# A helical minibinder against the regulatory protein YeiL

A cysteine, the only one in the binding site, sits among leucines and alanines on a helical face of the regulatory protein YeiL from Clostridiaceae. A two-helix minibinder of 84 residues was modelled against this face. All structures and binding effects described here were computed, not measured, and may be mistaken.

Target sequence: MLFINKINDKLLLERFKTLHDIDSYFNNDMTPYMELRLFDKGELIYKSNEEIDYFYFLVKGKCKVYTLLKNGKSLLLRFYNPLMVMGDLEFISGCTANCNVEAVHSCTFIAIPIDIIRNKAKDDAVFLGHICKTLAEKLATSAVSNSINLLYPLENRLASYILALSSEEDISTSLKGIVAEKFTEVAELLGTSYRHLLRVINKLCEQKIIAKDGNSLIILDYEKLEDLAGDLYE

Starting binder sequence: MMSKKEKRRERRKKLLKEIRKLKKAYRKDLNPVVKYSEKGLKKAPGGESAFEIAKEALRRLRRLRRKYKKKAQKFIEEALELNQ

Folding the sequences together gives this model.
Amino acid sequence: MLFINKINDKLLLERFKTLHDIDSYFNNDMTPYMELRLFDKGELIYKSNEEIDYFYFLVKGKCKVYTLLKNGKSLLLRFYNPLMVMGDLEFISGCTANCNVEAVHSCTFIAIPIDIIRNKAKDDAVFLGHICKTLAEKLATSAVSNSINLLYPLENRLASYILALSSEEDISTSLKGIVAEKFTEVAELLGTSYRHLLRVINKLCEQKIIAKDGNSLIILDYEKLEDLAGDLYE
Amino acid sequence: MMSKKEKRRERRKKLLKEIRKLKKAYRKDLNPVVKYSEKGLKKAPGGESAFEIAKEALRRLRRLRRKYKKKAQKFIEEALELNQ
């Protein structure tokens, strides 16, 4: 199996740094410590309760953030889109990763070793100011907002999930949707039963908003699906 | 006399009201911390004063996270129960 996380492409690094104004996060020149890292769909960037190795900027792709409940089931909290900072909470709190973060599509990150952050950026007022802002924004969309998501109808929550999976750089793979054996995992993530999930899938199919193609879901009406999704999980 | 379905609907309505109240309280606590950091860092964009402002803002954010964590977790558990 080929494991490719680090990419040695200085031109691509500079393009992402410019696109997202990454250098403005630091008073010090952190470029020598920056790495491009690629994660394929389904790979974990952070594993809950494990030490983090890198501070990350999500510069391309989409991630899902989910937690493990006491009963061992996973619960979706939100999606991350560019630009998103990861490791700010763990750096401030001195703790292990708080949640699982998993690539929904192929993702590209600018990574800085966490020890470098601790040694070179901990007293950087520019960096600390940005981290205050990113953490405050995350707290504004915190678990309180995630609790409200769970009180919305499943069809709205499922619509948001389907749209998130369809937003992939490789269009040919983004239209496959969710295979049948993964519906139990989707039900877990959305905080519902498998039976209820299937009923809502069938309802959306009857309304011609989606279609089943074998074990995959295909979007037929993006506009209606977007209306259902609203801003859930964002 | 209320049915099981009606009792669940009332619990859901009550829970939503409680969560909205907590969200409002949380935002009310968070906004001053954000404003403190923004105003302070604008006036002292570097040096020792900026470090102290950022460190204090981060300390306040950490405290707010701890203050609301337990209740937010309880609301998730209650919402999941209602969805079963």
């Amino acid at each position: 199996m080929l494991f490719i996380n680090k990419i040695n492409d200085k031109l691509l690094l500079e393009r992402f740094k410019t696109l997202h104004d990454i250098d403005s996060y630091f008073n010090n020149d952190m470029t020598p410590y920056m790495e491009l890292r690629l994660f394929d769909k389904g790979e974990l960037i952070y594993k809950s309760n494990e030490e983090i190795d890198y501070f990350y900027f999500l510069v391309k792709g989409k991630c899902k953030v989910y937690t493990l409940l006491k009963n061992g089931k996973s619960l979706l909290l939100r999606f991350y889109n560019p630009l998103m900072v990861m490791g700010d909470l763990e750096f401030i709190s001195g703790c292990t990763a708080n949640c699982n973060v998993e690539a929904v599509h192929s993702c590209t990150f600018i990574a800085i070793p966490i020890d470098i952050i601790r040694n070179k950026a901990k007293d950087d007022a520019v960096f600390l100011g940005h981290i205050c802002k990113t953490l405050a924004e995350k707290l504004a969309t915190s678990a309180v907002s995630n609790s409200i998501n769970l009180l919305y109808p499943l069809e709205n929550r499922l619509a948001s999930y389907i749209l998130a999976l369809s937003s992939e750089e490789d269009i040919s793979t983004s239209l496959k949707g969710i295979v049948a054996e993964k519906f139990t995992e989707v039900a877990e993530l959305l905080g519902t039963s498998y039976r209820h999930l299937l009923r809502v899938i069938n309802k959306l199919c009857e309304q011609k908003i989606i279609a089943k193609d074998g074990n995959s879901l295909i979007i037929l009406d993006y506009e209606k699906l977007e209306d259902l999704a609203g801003d859930l999980y964002e | 006399m209320m049915s099981k379905k009606e009792k669940r609907r009332e619990r859901r309505k009550k829970l939503l009201k409680e969560i909205r109240k907590l969200k409002k309280a949380y935002r009310k606590d968070l906004n001053p911390v954000v404003k403190y950091s923004e105003k302070g860092l604008k006036k002292a964009p570097g040096g020792e004063s900026a470090f102290e402002i950022a460190k204090e803002a981060l300390r306040r954010l950490r405290r707010l996270r701890r203050k609301y964590k337990k209740k937010a977790q309880k609301f998730i558990e209650e919402a999941l129960e209602l969805n079963q």

Below, residues numbered up to 84 are the binder's, and all higher numbers, including that cysteine, Cys132, are the target's. At the start, helix 1 ran along Ala136, Ala140, Val144 and Leu151, while helix 2 covered Ile92, Leu128, Cys132 and Leu139. Each mutant was made from, and compared with, the best design so far.

## L61M

L61M, in helix 2, was predicted to boost binding. Leu61 had packed against Cys132, Leu135 and Ala136; the longer, unbranched methionine kept these nonpolar partners and also reached Leu139. The pose shifted, bringing Leu16 against Tyr152 and Arg27 against Ala140, and letting Arg20 hydrogen-bond to Tyr152. This mutant became the best design so far.

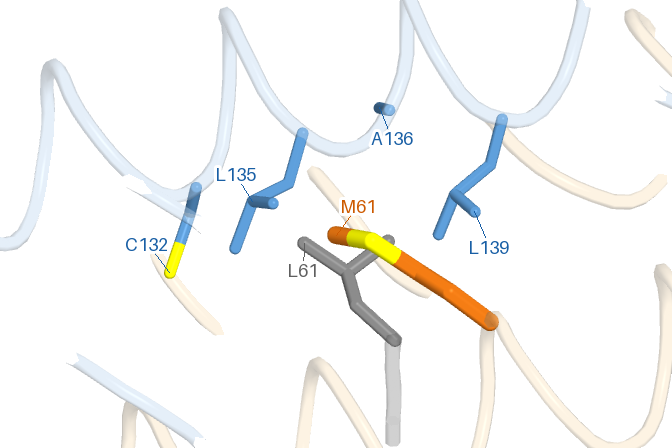
L61M, with the old side chain in gray, the new in orange, and target residues Cys132, Leu135, Ala136 and Leu139 in blue. Each close-up shows one of several predicted models, with close polar atoms joined by dashes; the text counts only contacts that most of the models share.

## A57R

A57R was strongly disfavored by the calculation. Like the alanine it replaced in helix 2, arginine only grazed Cys132, and the new helix 1 contacts with Tyr152 and Ala140 disappeared. A long, charged side chain probably fitted poorly beside this nonpolar patch.

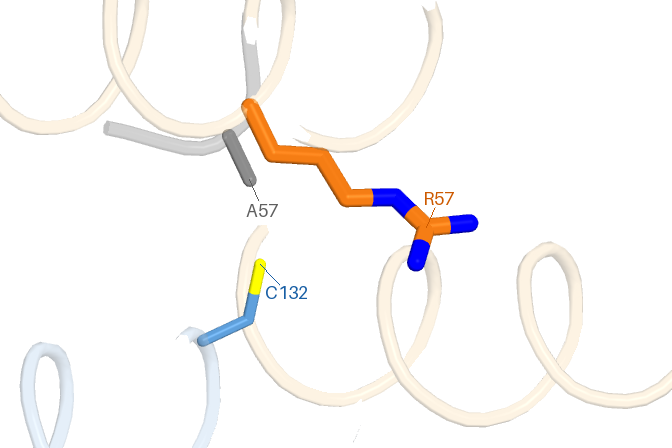
A57R beside target Cys132.

## A57G

With A57G, predicted binding was reduced. Glycine gave up even the light touch on Cys132, and Leu41 lost Ala125. Alanine's methyl group may have filled a small space, and glycine also tends to destabilize helices.

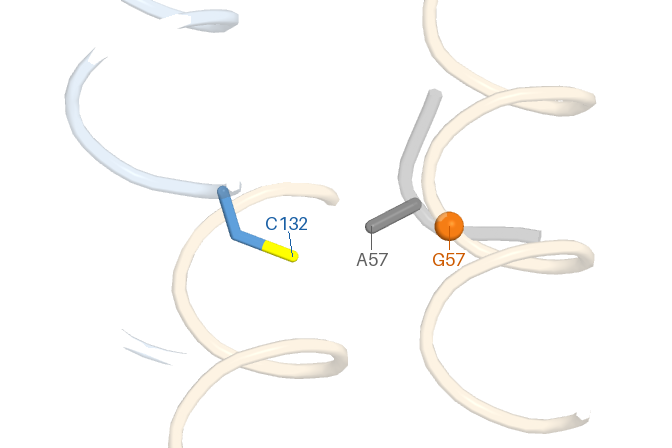
A57G beside target Cys132.

## L15M

L15M, in helix 1, left predicted binding essentially unchanged. Leucine had rested against Leu151, whereas methionine only brushed it. Elsewhere, Lys23 gained a salt bridge to Asp231 while Arg20 and Asn83 lost hydrogen bonds, changes that perhaps offset one another. Leu15 was retained.

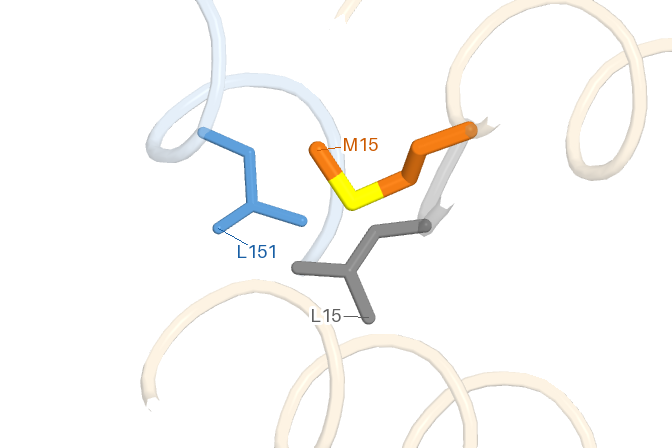
L15M beside target Leu151.

## M61F

M61F was inferior by the score. Phenylalanine met Cys132, Leu135, Ala136 and Leu139 just as methionine had, so its partners did not explain the result. A rigid ring may have seated the binder less well, since helix 1 contacts with Tyr152 and Ala140 were lost.

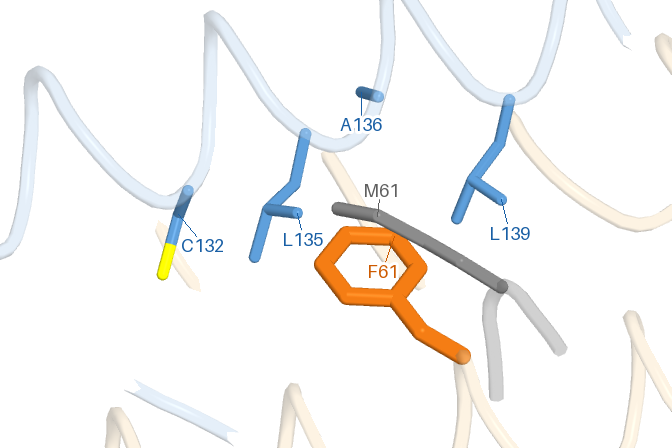
M61F with target Cys132, Leu135, Ala136 and Leu139.

## L58M

The calculation disfavored L58M. In helix 2, Leu58 had lain against Leu89 and Ile92; methionine kept Ile92 but traded Leu89 for Leu135. Branched leucine apparently matched this hydrophobic spot better, so the exchange that helped at position 61 did not transfer.

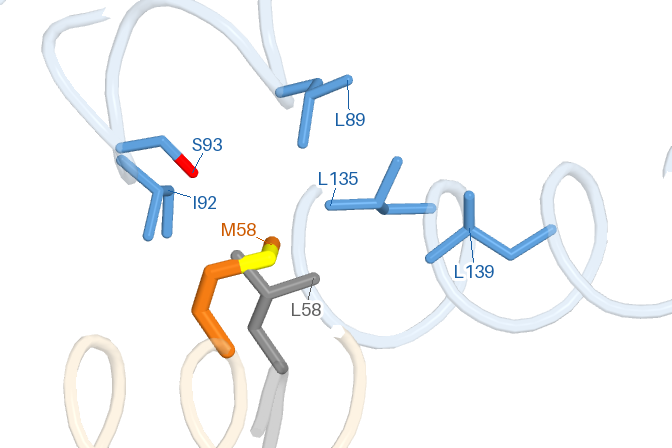
L58M with target Leu89, Ile92, Ser93, Leu135 and Leu139.

## F51L and R65M

Together, F51L and R65M in helix 2 left predicted binding about the same, and neither was kept. In a shifted pose, Leu51 met Asp123 and Ala125 instead of the phenylalanine's Phe91, Ile92, Lys122 and Leu128. Met65 kept Leu139 and added Leu89, but lacked the arginine's Ala143 contact and hydrogen bond to Ser142. The helix 1 contacts with Tyr152 and Ala140 vanished here too, so their loss alone need not carry a penalty.

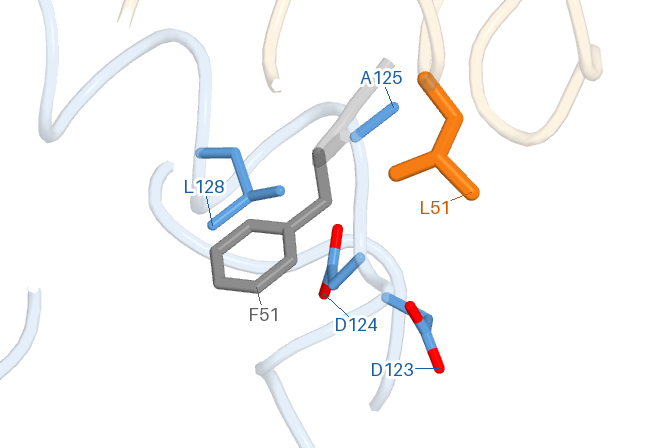
F51L, with the old binder laid onto the new pose, near target Asp123, Asp124, Ala125 and Leu128.

## L41V

L41V, in helix 1, was computed to be unfavorable. Valine still contacted Ala125 and Leu128, though Met61 lost Cys132. Being shorter and less suited to helices than leucine, it may have supported this end of the interface less well.

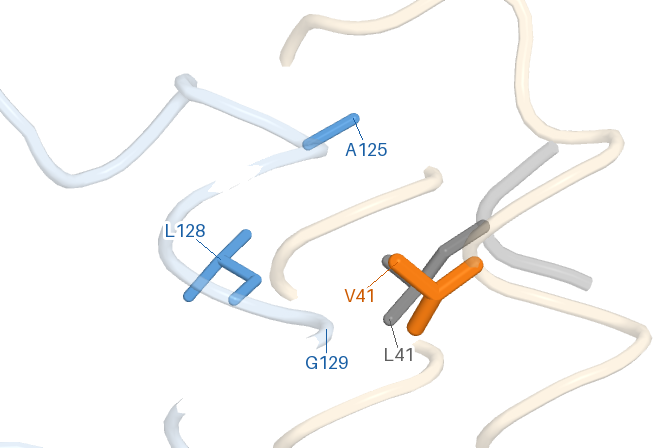
L41V with target Ala125, Leu128 and Gly129.

## L41D and A57M

Combining L41D with A57M was predicted to diminish binding sharply. Asp41 abandoned Ala125 and Leu128 and only skimmed Gly129, while Met57 made fuller contact with Cys132 than alanine had. A charge replacing hydrophobic packing was a plausible cause, but crowding at position 57 could also have contributed.

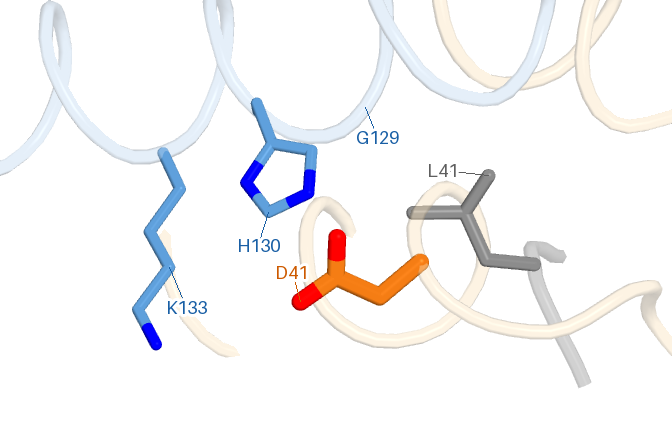
L41D, with the old binder laid onto the new pose, near target Gly129, His130 and Lys133.

## A50E

Predicted binding was reduced by A50E. Ala50, in helix 2, had lightly touched Asp123 and Leu128; glutamate leaned on Ala125 instead. Its carboxylate found no salt bridge and may have been repelled by Asp123.

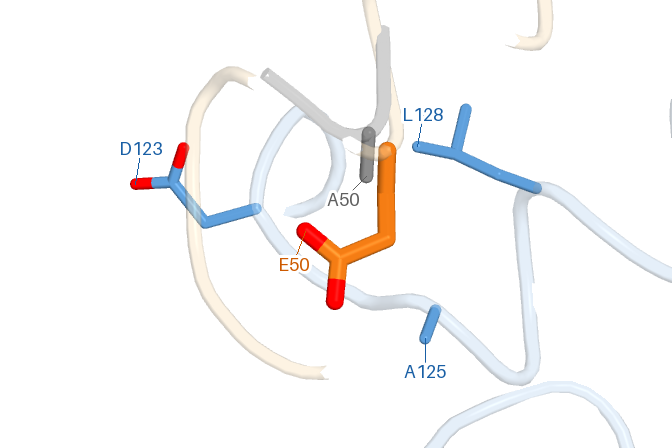
A50E with target Asp123, Ala125 and Leu128.

## L30V and M61F

The mutant carrying L30V and M61F was inferior by the score. In helix 1, Leu30 had covered Ala140, but the shorter valine only grazed Ala136. Phe61 missed the methionine's partner Leu135. Because M61F had been disfavored alone, valine's own effect remained uncertain.

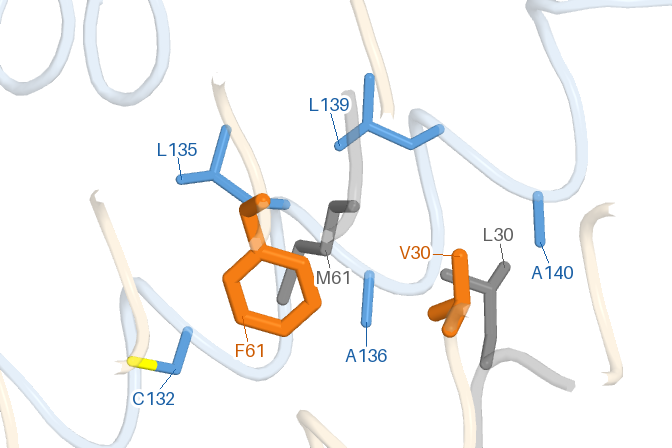
M61F and L30V with target Cys132, Leu135, Ala136, Leu139 and Ala140.

## R65F

R65F was computed to be unfavorable. The ring preserved arginine's packing against Leu139 and Ala143 but could not hydrogen-bond to Ser142. Methionine had also lacked that bond in a double mutant with no net penalty, so ring shape may have mattered more than lost polarity.

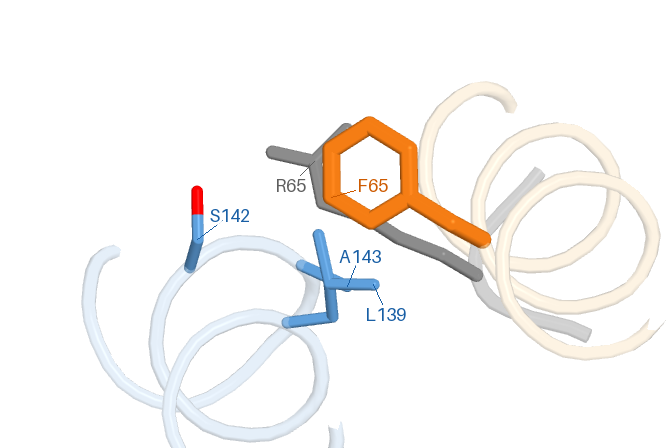
R65F with target Leu139, Ser142 and Ala143.

## Y26S

Y26S was predicted to diminish binding. From helix 1, Tyr26 had spread over Leu139, Ala140 and Ala143 and hydrogen-bonded to the Leu139 backbone. Serine scarcely reached Ala140, suggesting that a hydroxyl without the ring was too short to serve here.

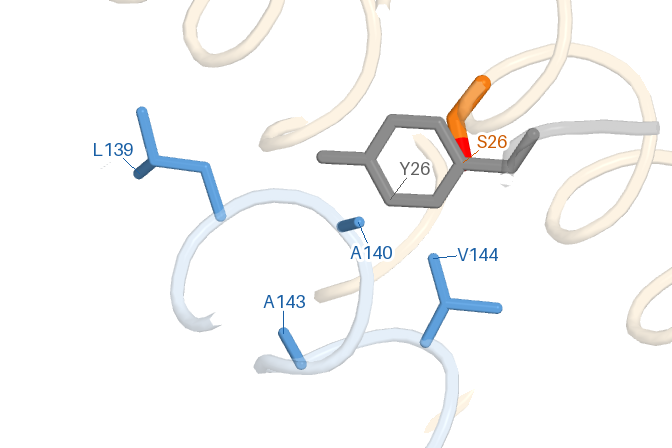
Y26S with target Leu139, Ala140, Ala143 and Val144.

## Y68F

Y68F, in helix 2, was favored by the calculation. Tyrosine had only brushed Val144, whereas phenylalanine packed against both Val144 and Ile148. Removing the hydroxyl presumably let the ring settle onto these aliphatic side chains without burying a polar group. The mutation joined L61M in the best design so far.

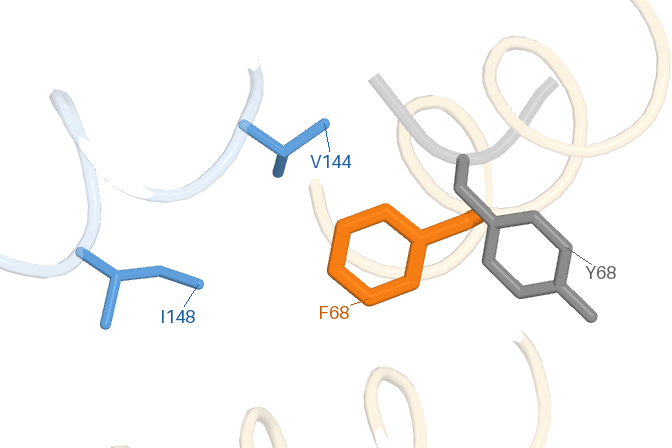
Y68F with target Val144 and Ile148.

## M61Y

M61Y was far inferior by the score. Tyrosine retained Leu135, Ala136 and Leu139 but lost Cys132, and the pose shifted. As with phenylalanine, a ring seemed ill suited here, and the hydroxyl may have added the cost of burying a polar group.

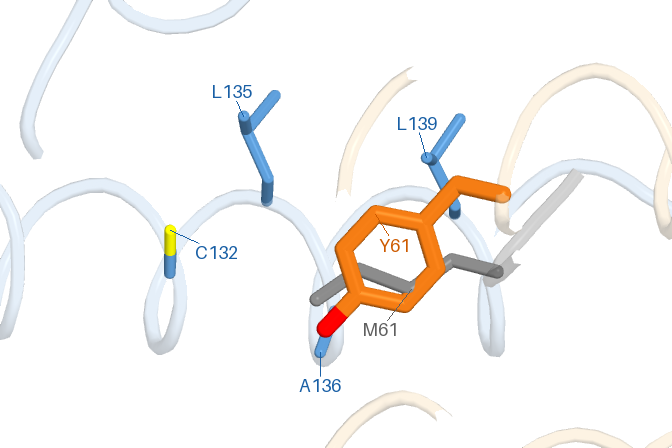
M61Y with target Cys132, Leu135, Ala136 and Leu139.

## R20Y and K55Q

With R20Y and K55Q together, predicted binding was improved. In helix 1, Tyr20 gave up the arginine's hydrogen bond to Tyr152 and only lightly touched Asp231. In helix 2, Gln55 hydrogen-bonded to the backbone of Ile92, a residue lysine had merely grazed. That bond was a plausible source of the gain, but neither mutation was tested alone. Both were carried forward.

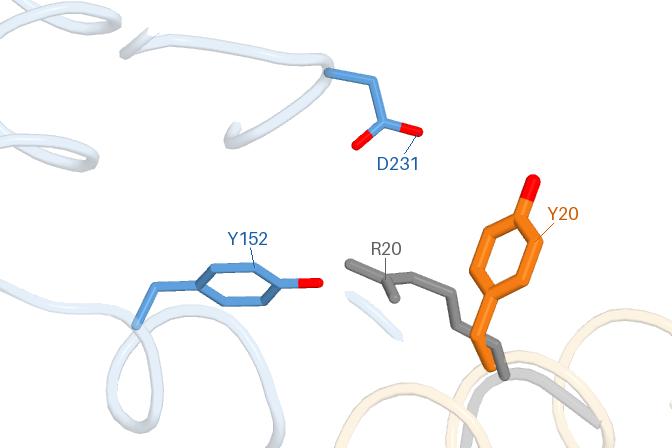
R20Y with target Tyr152 and Asp231.

## The final design

The best design overall carried R20Y, K55Q, L61M and Y68F. It was far superior to the starting design by the score, and its interface was predicted with confidence.

Final binder sequence: MMSKKEKRRERRKKLLKEIYKLKKAYRKDLNPVVKYSEKGLKKAPGGESAFEIAQEALRRMRRLRRKFKKKAQKFIEEALELNQ

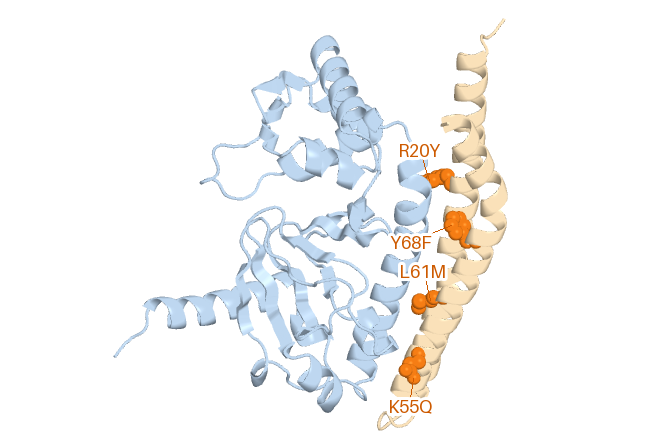
The final complex, with the target in pale blue, the binder in pale orange, and side chains that differ from the start as orange spheres.

## What YeiL wants from a binder

The predictions favored closely fitted hydrophobic side chains at the center: flexible methionine at binder position 61 across Cys132 to Leu139, leucine at 58 against Leu89 and Ile92, and leucine at 41 over Ala125 and Leu128. Rings suited other places, with tyrosine at 26 over Leu139 and Ala140, and phenylalanine at 68 against Ile148. Alanine was preferred at 50 and 57, and arginine over phenylalanine at 65.

In the final model, Leu16, Ile76, Ala79 and Leu80 also gathered around Leu151. Polar residues completed the interface: Gln55 and Asn83 bonded to the target backbone, while Arg27 and Glu38 formed salt bridges with Glu137 and Lys133. Of these, only Gln55 was tested, and only in a pair.

The calculations argued against rings at 61, shorter side chains at 26 and 41, glycine or arginine at 57, and glutamate at 50 near Asp123.